The binder covers a broad surface of a bacterial protein annotated as a mycothiol-dependent maleylpyruvate isomerase metal-binding domain-containing protein. This surface takes in helices, short strands and the loops between them, mixing exposed hydrophobic side chains with several arginines. The binder is a 67-residue miniprotein with four helices.

Target sequence: MSLERTWLLGTARAEREALGRTIQYMPNEAWEAPSASEGWRNRDIVAHLASGEVAAAAVMGGETSAEIEEFVKSLGNGPMSVDAFNDFAVRRRAEGSFRSVVGEWGKAADLFLARASSGPPEDWDGRRVPWVNGQMRISYMVQSRVMEWWFHGEDLRAGGELPARLEHPPIYCVNDLAVRLIPYSLGLAGLSYPGRSVRIELEAVGGGSWHYGLAPRETPDPKRKPDCVIEGRGYPFALVAGRRAPADYYLSEGVLQIGGDEDIGEAVLANLRAFA

Starting binder: MSENEEAYRIVKQVPNEDLFEILEKGSTMTDEELKKLVREIAKKNGVPELSFKQARQVYKFLLQLKF

The two are predicted to dock like this:
Amino acid sequence: MSLERTWLLGTARAEREALGRTIQYMPNEAWEAPSASEGWRNRDIVAHLASGEVAAAAVMGGETSAEIEEFVKSLGNGPMSVDAFNDFAVRRRAEGSFRSVVGEWGKAADLFLARASSGPPEDWDGRRVPWVNGQMRISYMVQSRVMEWWFHGEDLRAGGELPARLEHPPIYCVNDLAVRLIPYSLGLAGLSYPGRSVRIELEAVGGGSWHYGLAPRETPDPKRKPDCVIEGRGYPFALVAGRRAPADYYLSEGVLQIGGDEDIGEAVLANLRAFA
Amino acid sequence: MSENEEAYRIVKQVPNEDLFEILEKGSTMTDEELKKLVREIAKKNGVPELSFKQARQVYKFLLQLKF
């Protein structure tokens, strides 16, 4: 179920270092320019990552996230949203020096990785830490940070006109997480397919093979043909999962293809998300 | 304690897979069925039996997160 510990920790360290180099090579003038994320400058992407890393490092160490607690308290009985938290976190860092924001991110990312790697191997799937969306296995915490670092790294690279990072390990982490979240993603859209299943077959960078039930905790019958098969390439699938590209475009171009029950396949792709 | 603080206190004690189940199944349930499901899942995870008000607050919190 979880990705293998030595492999995933190695992938995370490589992605931490790659993001650090992206930040180092960004043209200075790019930092204050608008980013691909509406309402954020490129420096605000790093502020968002810093907030996430501080929170992740804290919970990995058995602490609570002070910033999440402060945000929830500040809402009172008002509406809760992840976007509202992200804006809260970015605004708190907007007037500080950018150098301090980068330092905060790097220090917290290093602490997170140190804490993630320090426990006994049985903790990998057995230990959970409190997150905004419930108790999360530490293996999934690490995988989710790899996804955050790679995707936001891509946002920064585009904004700084740096080459895309087309590497199998981080993109596979994105796709594996997105596929695991399919029942949740469908539920958010008000869709339910109990007893139905999907097979996903992706080639090239980030590719893999998955076979999941479309409702939580359902294991597909291996003797029964999957209700839906989605085929294509790993990188385009990751961009759909990260909401950086529309599935309809890739379907019309034949880059992604649906076999079997097309209504199910379209619902899966339309609601696909790598982030919770 | 505010509604959000109370909901978050409960949510952070429950495995995220169980919360995902609430969101998936809740899309086809009546309010009464949903409140019962939330209470059962919280109790299974060591959270004291919730009032119907608390169960509603948890579900509202989850929907608003838009994971």

Every structure here, and every gain, loss or tie, is a computational estimate rather than a measurement. Each round makes one or two swaps in the parent, meaning the best design so far.

## Round 1: K12I

With K12I, predicted affinity is similar to the parent's, and the parent stays. The binder's Lys12, in the first helix, forms a salt bridge with target Glu69. Isoleucine gives that up and packs against Pro130, keeping the backbone hydrogen bond to Gln135. The salt bridge therefore looks dispensable, at least when a hydrophobic contact replaces it.

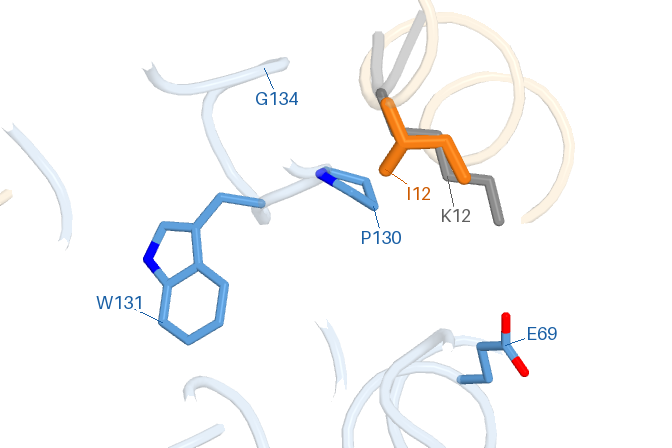
K12I near target Glu69 and Pro130, with the old side chain gray, the new one orange and target residues blue. The close-ups each come from a single predicted structure, whose polar contacts are dashed; only those that persist from model to model count as bonds in the text.

## Round 2: E17L

For the binder carrying E17L, modelled association is less favorable than the parent's, so the swap is dropped. Glu17, early in the second helix, pairs with the target's Arg128 and Arg137. Leucine finds target Tyr184 but cannot complement those positive charges, and the new packing apparently falls short of repaying the loss.

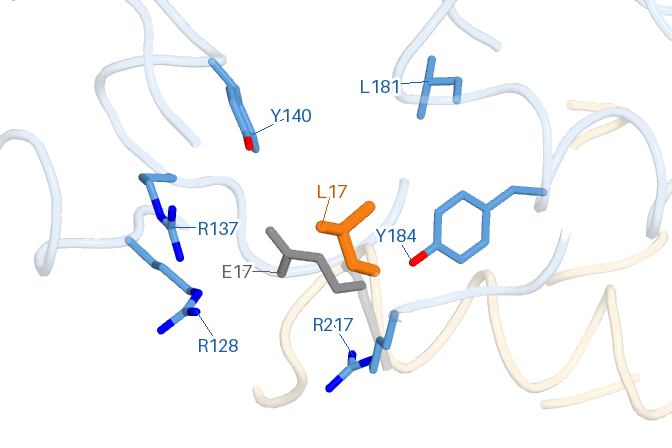
E17L among target Arg128, Arg137 and Tyr184.

## Round 3: E3N and N4R

The E3N, N4R variant is predicted to bind far less tightly than the parent and is discarded. Both positions begin the first helix. Glu3 rests on target Asn77 and hydrogen-bonds to it through its own backbone, whereas Asn3 holds no stable contact. Asn4 touches target Leu75 and bonds to the backbone of Gly76 and Gly78; arginine shifts to Asn77, Gly78 and Met80. The binder's Gln64 also loses its hydrogen bond to Met80. I suspect a disturbed fit along this loop, though neither swap can be blamed alone.

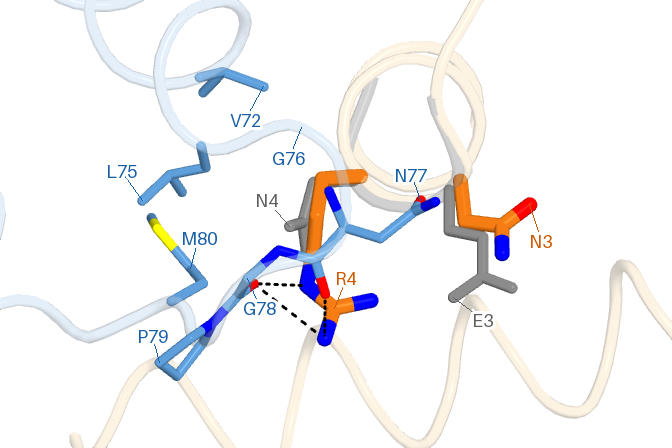
E3N and N4R beside the target stretch from Leu75 to Met80.

## Round 4: E24Y

E24Y raises predicted affinity and becomes the parent. Glu24, in the second helix, hydrogen-bonds to target Ser192 and touches Pro216. Tyrosine spreads across Pro183, Ser192, Leu214, Ala215 and Pro216, and makes a hydrogen bond to the backbone of Tyr193. A broad ring with a polar tip seems well suited to this largely nonpolar patch edged by exposed backbone.

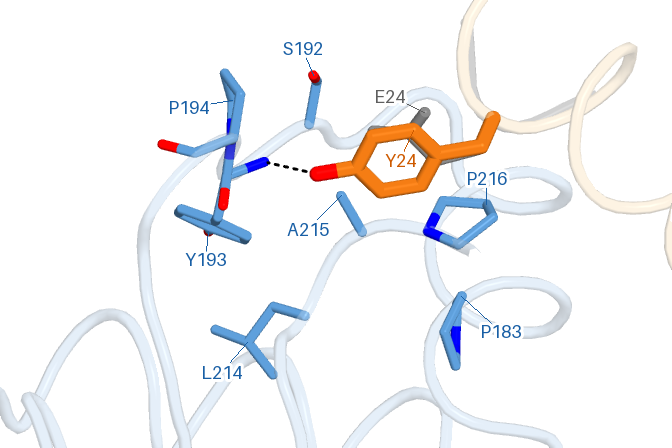
E24Y with target Pro183, Ser192, Tyr193 and Leu214 to Pro216.

## Round 5: N16V and F67L

With N16V and F67L together, computed association is on par with the parent, which we keep. At the start of the second helix, valine preserves Asn16's contacts with target Asn133, Gly134 and Gln135 and adds Met136. At the binder's C-terminus, Phe67 lies against target Val82, Phe275 and Ala276. Leucine keeps Ala276, moves to Asn133 and Tyr184, and makes backbone hydrogen bonds with Tyr184 and Arg273. Both swaps may be neutral, or they may cancel.

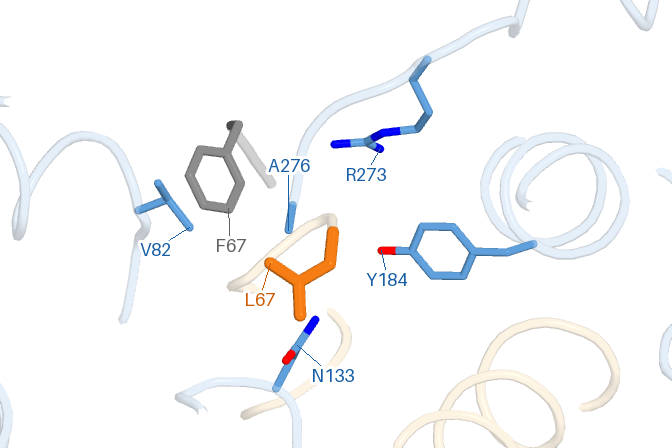
F67L near target Val82, Asn133, Tyr184, Arg273 and Ala276, with the old binder laid onto the new pose.

## Round 6: E17V and L63F

The E17V, L63F variant is expected to bind less tightly than the parent and is set aside. Valine loses Glu17's salt bridges to target Arg128 and Arg137 and only grazes Tyr184 and Arg217. In the fourth helix, Leu63 hardly reaches target Leu188, and phenylalanine finds no lasting contact. Given round 2, losing the acid is the likelier cause, although L63F may contribute.

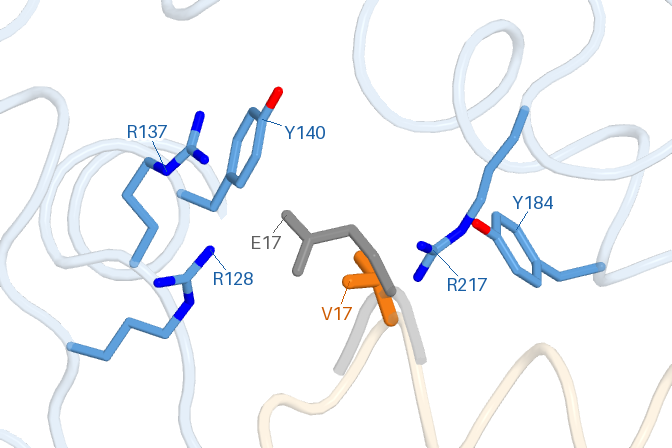
E17V with target Arg128, Arg137, Tyr184 and Arg217.

## Round 7: E5V and Y24M

Predicted affinity is lower with E5V and Y24M, so neither goes forward. In the first helix, valine packs on target Val72 and Lys73 just as Glu5 does. The visible change is at position 24, where methionine touches only Gly187 and Pro216, giving up most of the tyrosine's footprint and its hydrogen bond to Tyr193. That is the more plausible source of the loss.

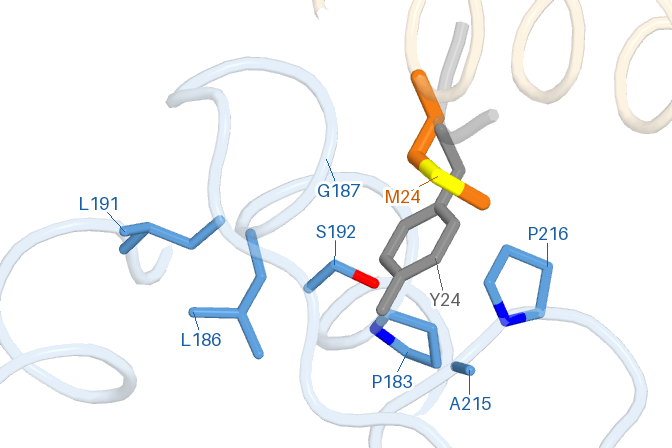
Y24M with target Pro183, Gly187, Ser192, Ala215 and Pro216.

## Round 8: S27E

For S27E, modelled association is less favorable, and the parent stands. Ser27, in the loop after the second helix, sits against target Gly190. Glutamate barely keeps that contact, and the binder's Tyr24 loses touch with Leu214. A long, charged side chain probably fits poorly this close to the target backbone, where it gains no salt bridge.

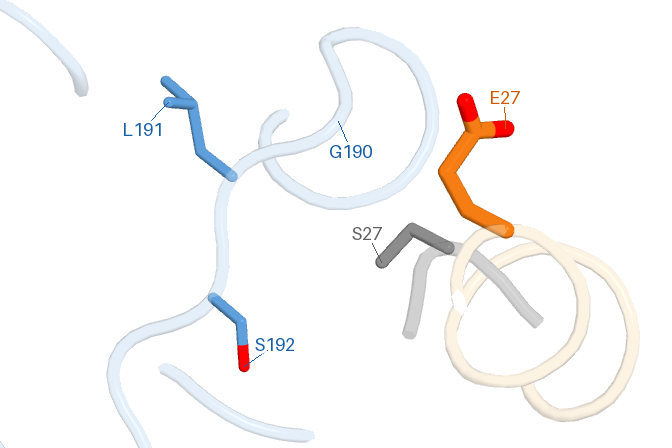
S27E beside target Gly190, Leu191 and Ser192.

## Round 9: E3K and Y24M

The E3K, Y24M variant is predicted to bind less tightly than the parent and is also dropped. Lys3 keeps Glu3's packing and backbone hydrogen bond with target Asn77 despite the reversed charge. Met24 reaches Tyr184, Gly187 and Pro216 but again lacks the bond to Tyr193. Methionine has now fared worse alongside two different swaps, each preserving its own contacts, which suggests that hydrophobicity alone cannot replace the tyrosine.

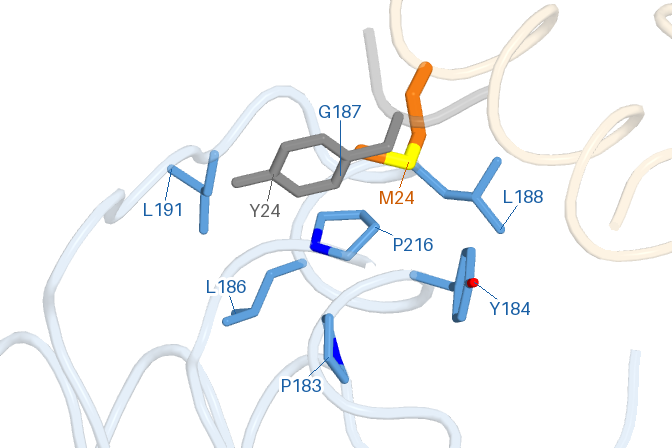
Y24M with target Pro183, Tyr184, Gly187 and Pro216.

## Round 10: P15D and N16M

P15D with N16M gives higher predicted affinity, and the pair passes into the new parent. Pro15, in the loop before the second helix, simply leans on target Arg128; aspartate forms salt bridges with Arg128 and Arg217. Methionine keeps Asn16's backbone hydrogen bond to Gln135 while extending to Met136, Tyr140 and Phe275, a hydrophobic group that the shorter valine only began to reach. The binder's Phe20 now meets Phe275 too. Both swaps make chemical sense, and we cannot divide the credit.

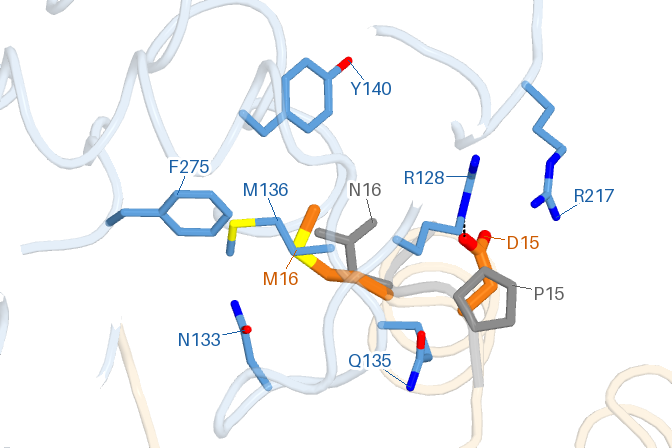
P15D and N16M with target Arg128, Met136, Tyr140, Arg217 and Phe275.

## Round 11: Q13N and V14I

With Q13N and V14I, computed association matches the parent's, so we keep the parent. At the end of the first helix, position 13 only brushes target Gln135 with either amide. Position 14 bonds to Gln135 backbone to backbone, which isoleucine does just as valine does. A few contacts elsewhere lapse without evident cost.

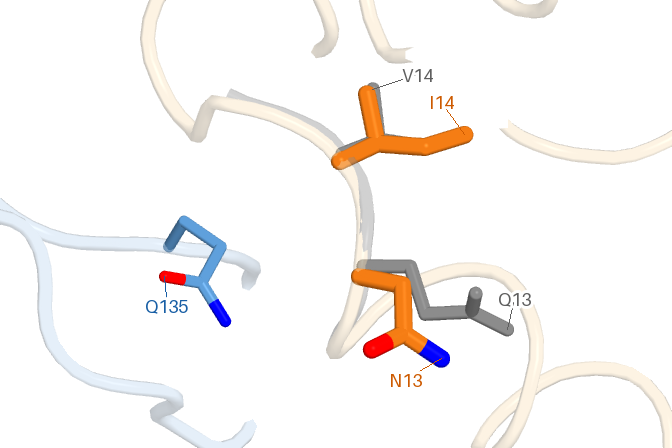
Q13N and V14I beside target Gln135.

## Round 12: Q64N

The Q64N variant is expected to bind about as tightly as the parent and is not adopted. Gln64, in the fourth helix, packs on target Met80 and hydrogen-bonds to its backbone. Asparagine, a methylene shorter, only skims Met80 and Ser81. That hydrogen bond seems to matter little, so its loss alone is unlikely to explain round 3.

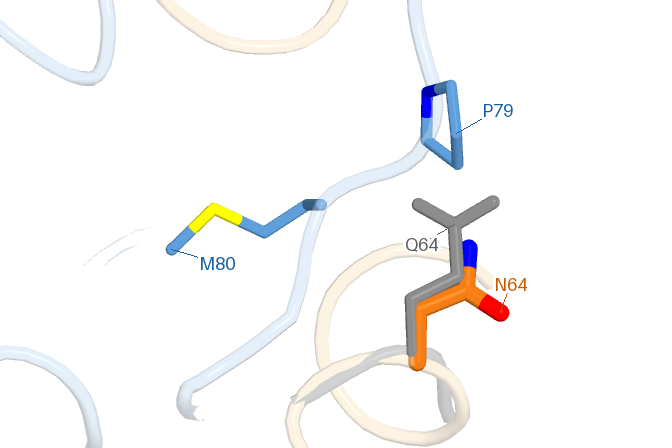
Q64N next to target Pro79 and Met80.

## Round 13: L19A and F20W

Predicted affinity falls with L19A and F20W, leaving the parent in place. Both lie in the second helix. Leu19 has only glancing contact with target Asn133 and Gly134, and alanine has less. Phe20 packs against Leu181, Tyr184 and Phe275; tryptophan loses Phe275, as does the binder's Met16. The larger ring may disrupt this cluster, or alanine may weaken the binder's own packing.

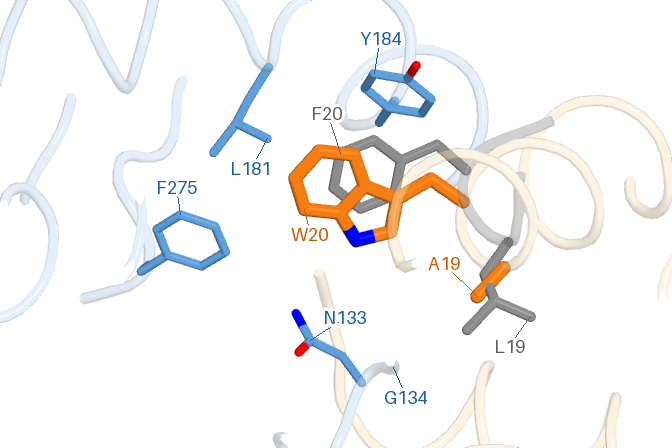
L19A and F20W with target Asn133, Gly134, Leu181, Tyr184 and Phe275.

## Round 14: T28R and F61W

For the binder carrying T28R and F61W, modelled association is favored over the parent, and both swaps are kept. In the loop after the second helix, Thr28 scarcely reaches target Ser192, while arginine packs against it. Phe61, in the fourth helix, rests on target Met80. Tryptophan adds Val72 and a hydrogen bond to the backbone of Val132, something its indole NH allows and a phenyl ring does not. Elsewhere, the binder's Ser27 gains a bond to the Gly187 backbone, and Asp15 lets go of Arg217. Tryptophan offers the clearer explanation, but it is never tested alone.

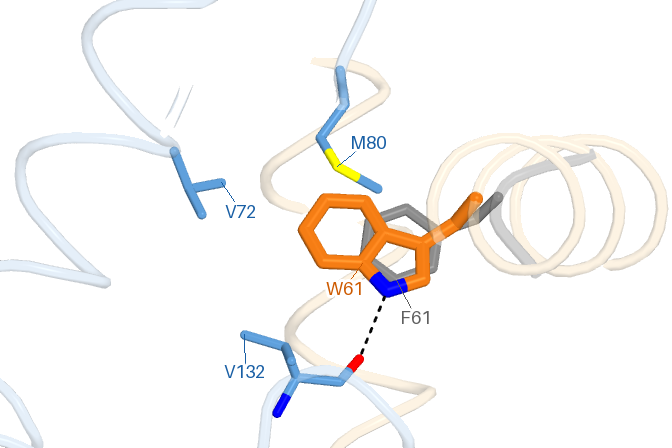
F61W with target Val72, Met80 and Val132.

## What this target wants

The best design carries P15D, N16M, E24Y, T28R and F61W. It is predicted to bind far better than the starting binder, with a confidently modelled interface.

Final binder: MSENEEAYRIVKQVDMEDLFEILYKGSRMTDEELKKLVREIAKKNGVPELSFKQARQVYKWLLQLKF

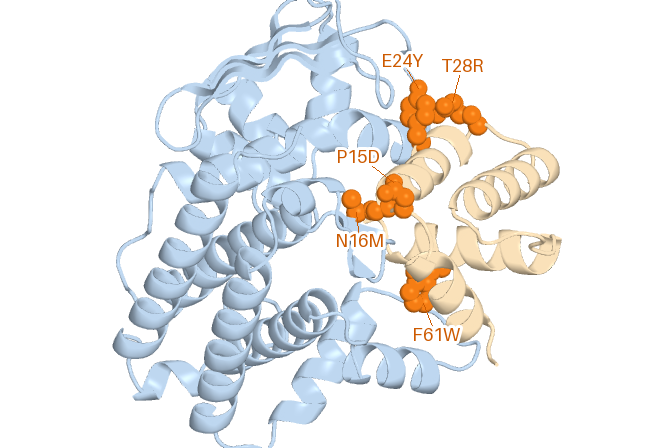
The final complex, with the target pale blue, the binder pale orange and side chains that differ from the start as orange spheres.

The predictions favor acidic binder residues opposite the target's arginines. Glu17 has the best support and ends up paired with Arg137, while Asp15 meets Arg128, and the untested Asp18 and Glu21 meet Arg217.

They also favor large side chains matched to particular hydrophobic patches. Tyr24, the only gain shown by a lone swap, covers target Tyr184, Ala215 and Pro216 in the final model and hydrogen-bonds to Ser192. Met16 and Phe20 converge on target Phe275, and Trp61 spans Val72 and Met80, though the evidence for these comes from paired swaps. Binder positions 12, 14 and 16 hold target Gln135 through their backbones, and the side chains at 12 to 14, like that at 64, appear to allow some latitude.

On these predictions, avoid aliphatic residues at 17, methionine at 24, glutamate in place of the small Ser27, and L19A combined with F20W. Above all, avoid E3N with N4R, which gives the largest predicted loss and unsettles the binder's contact with the target's Gly76 to Met80 loop.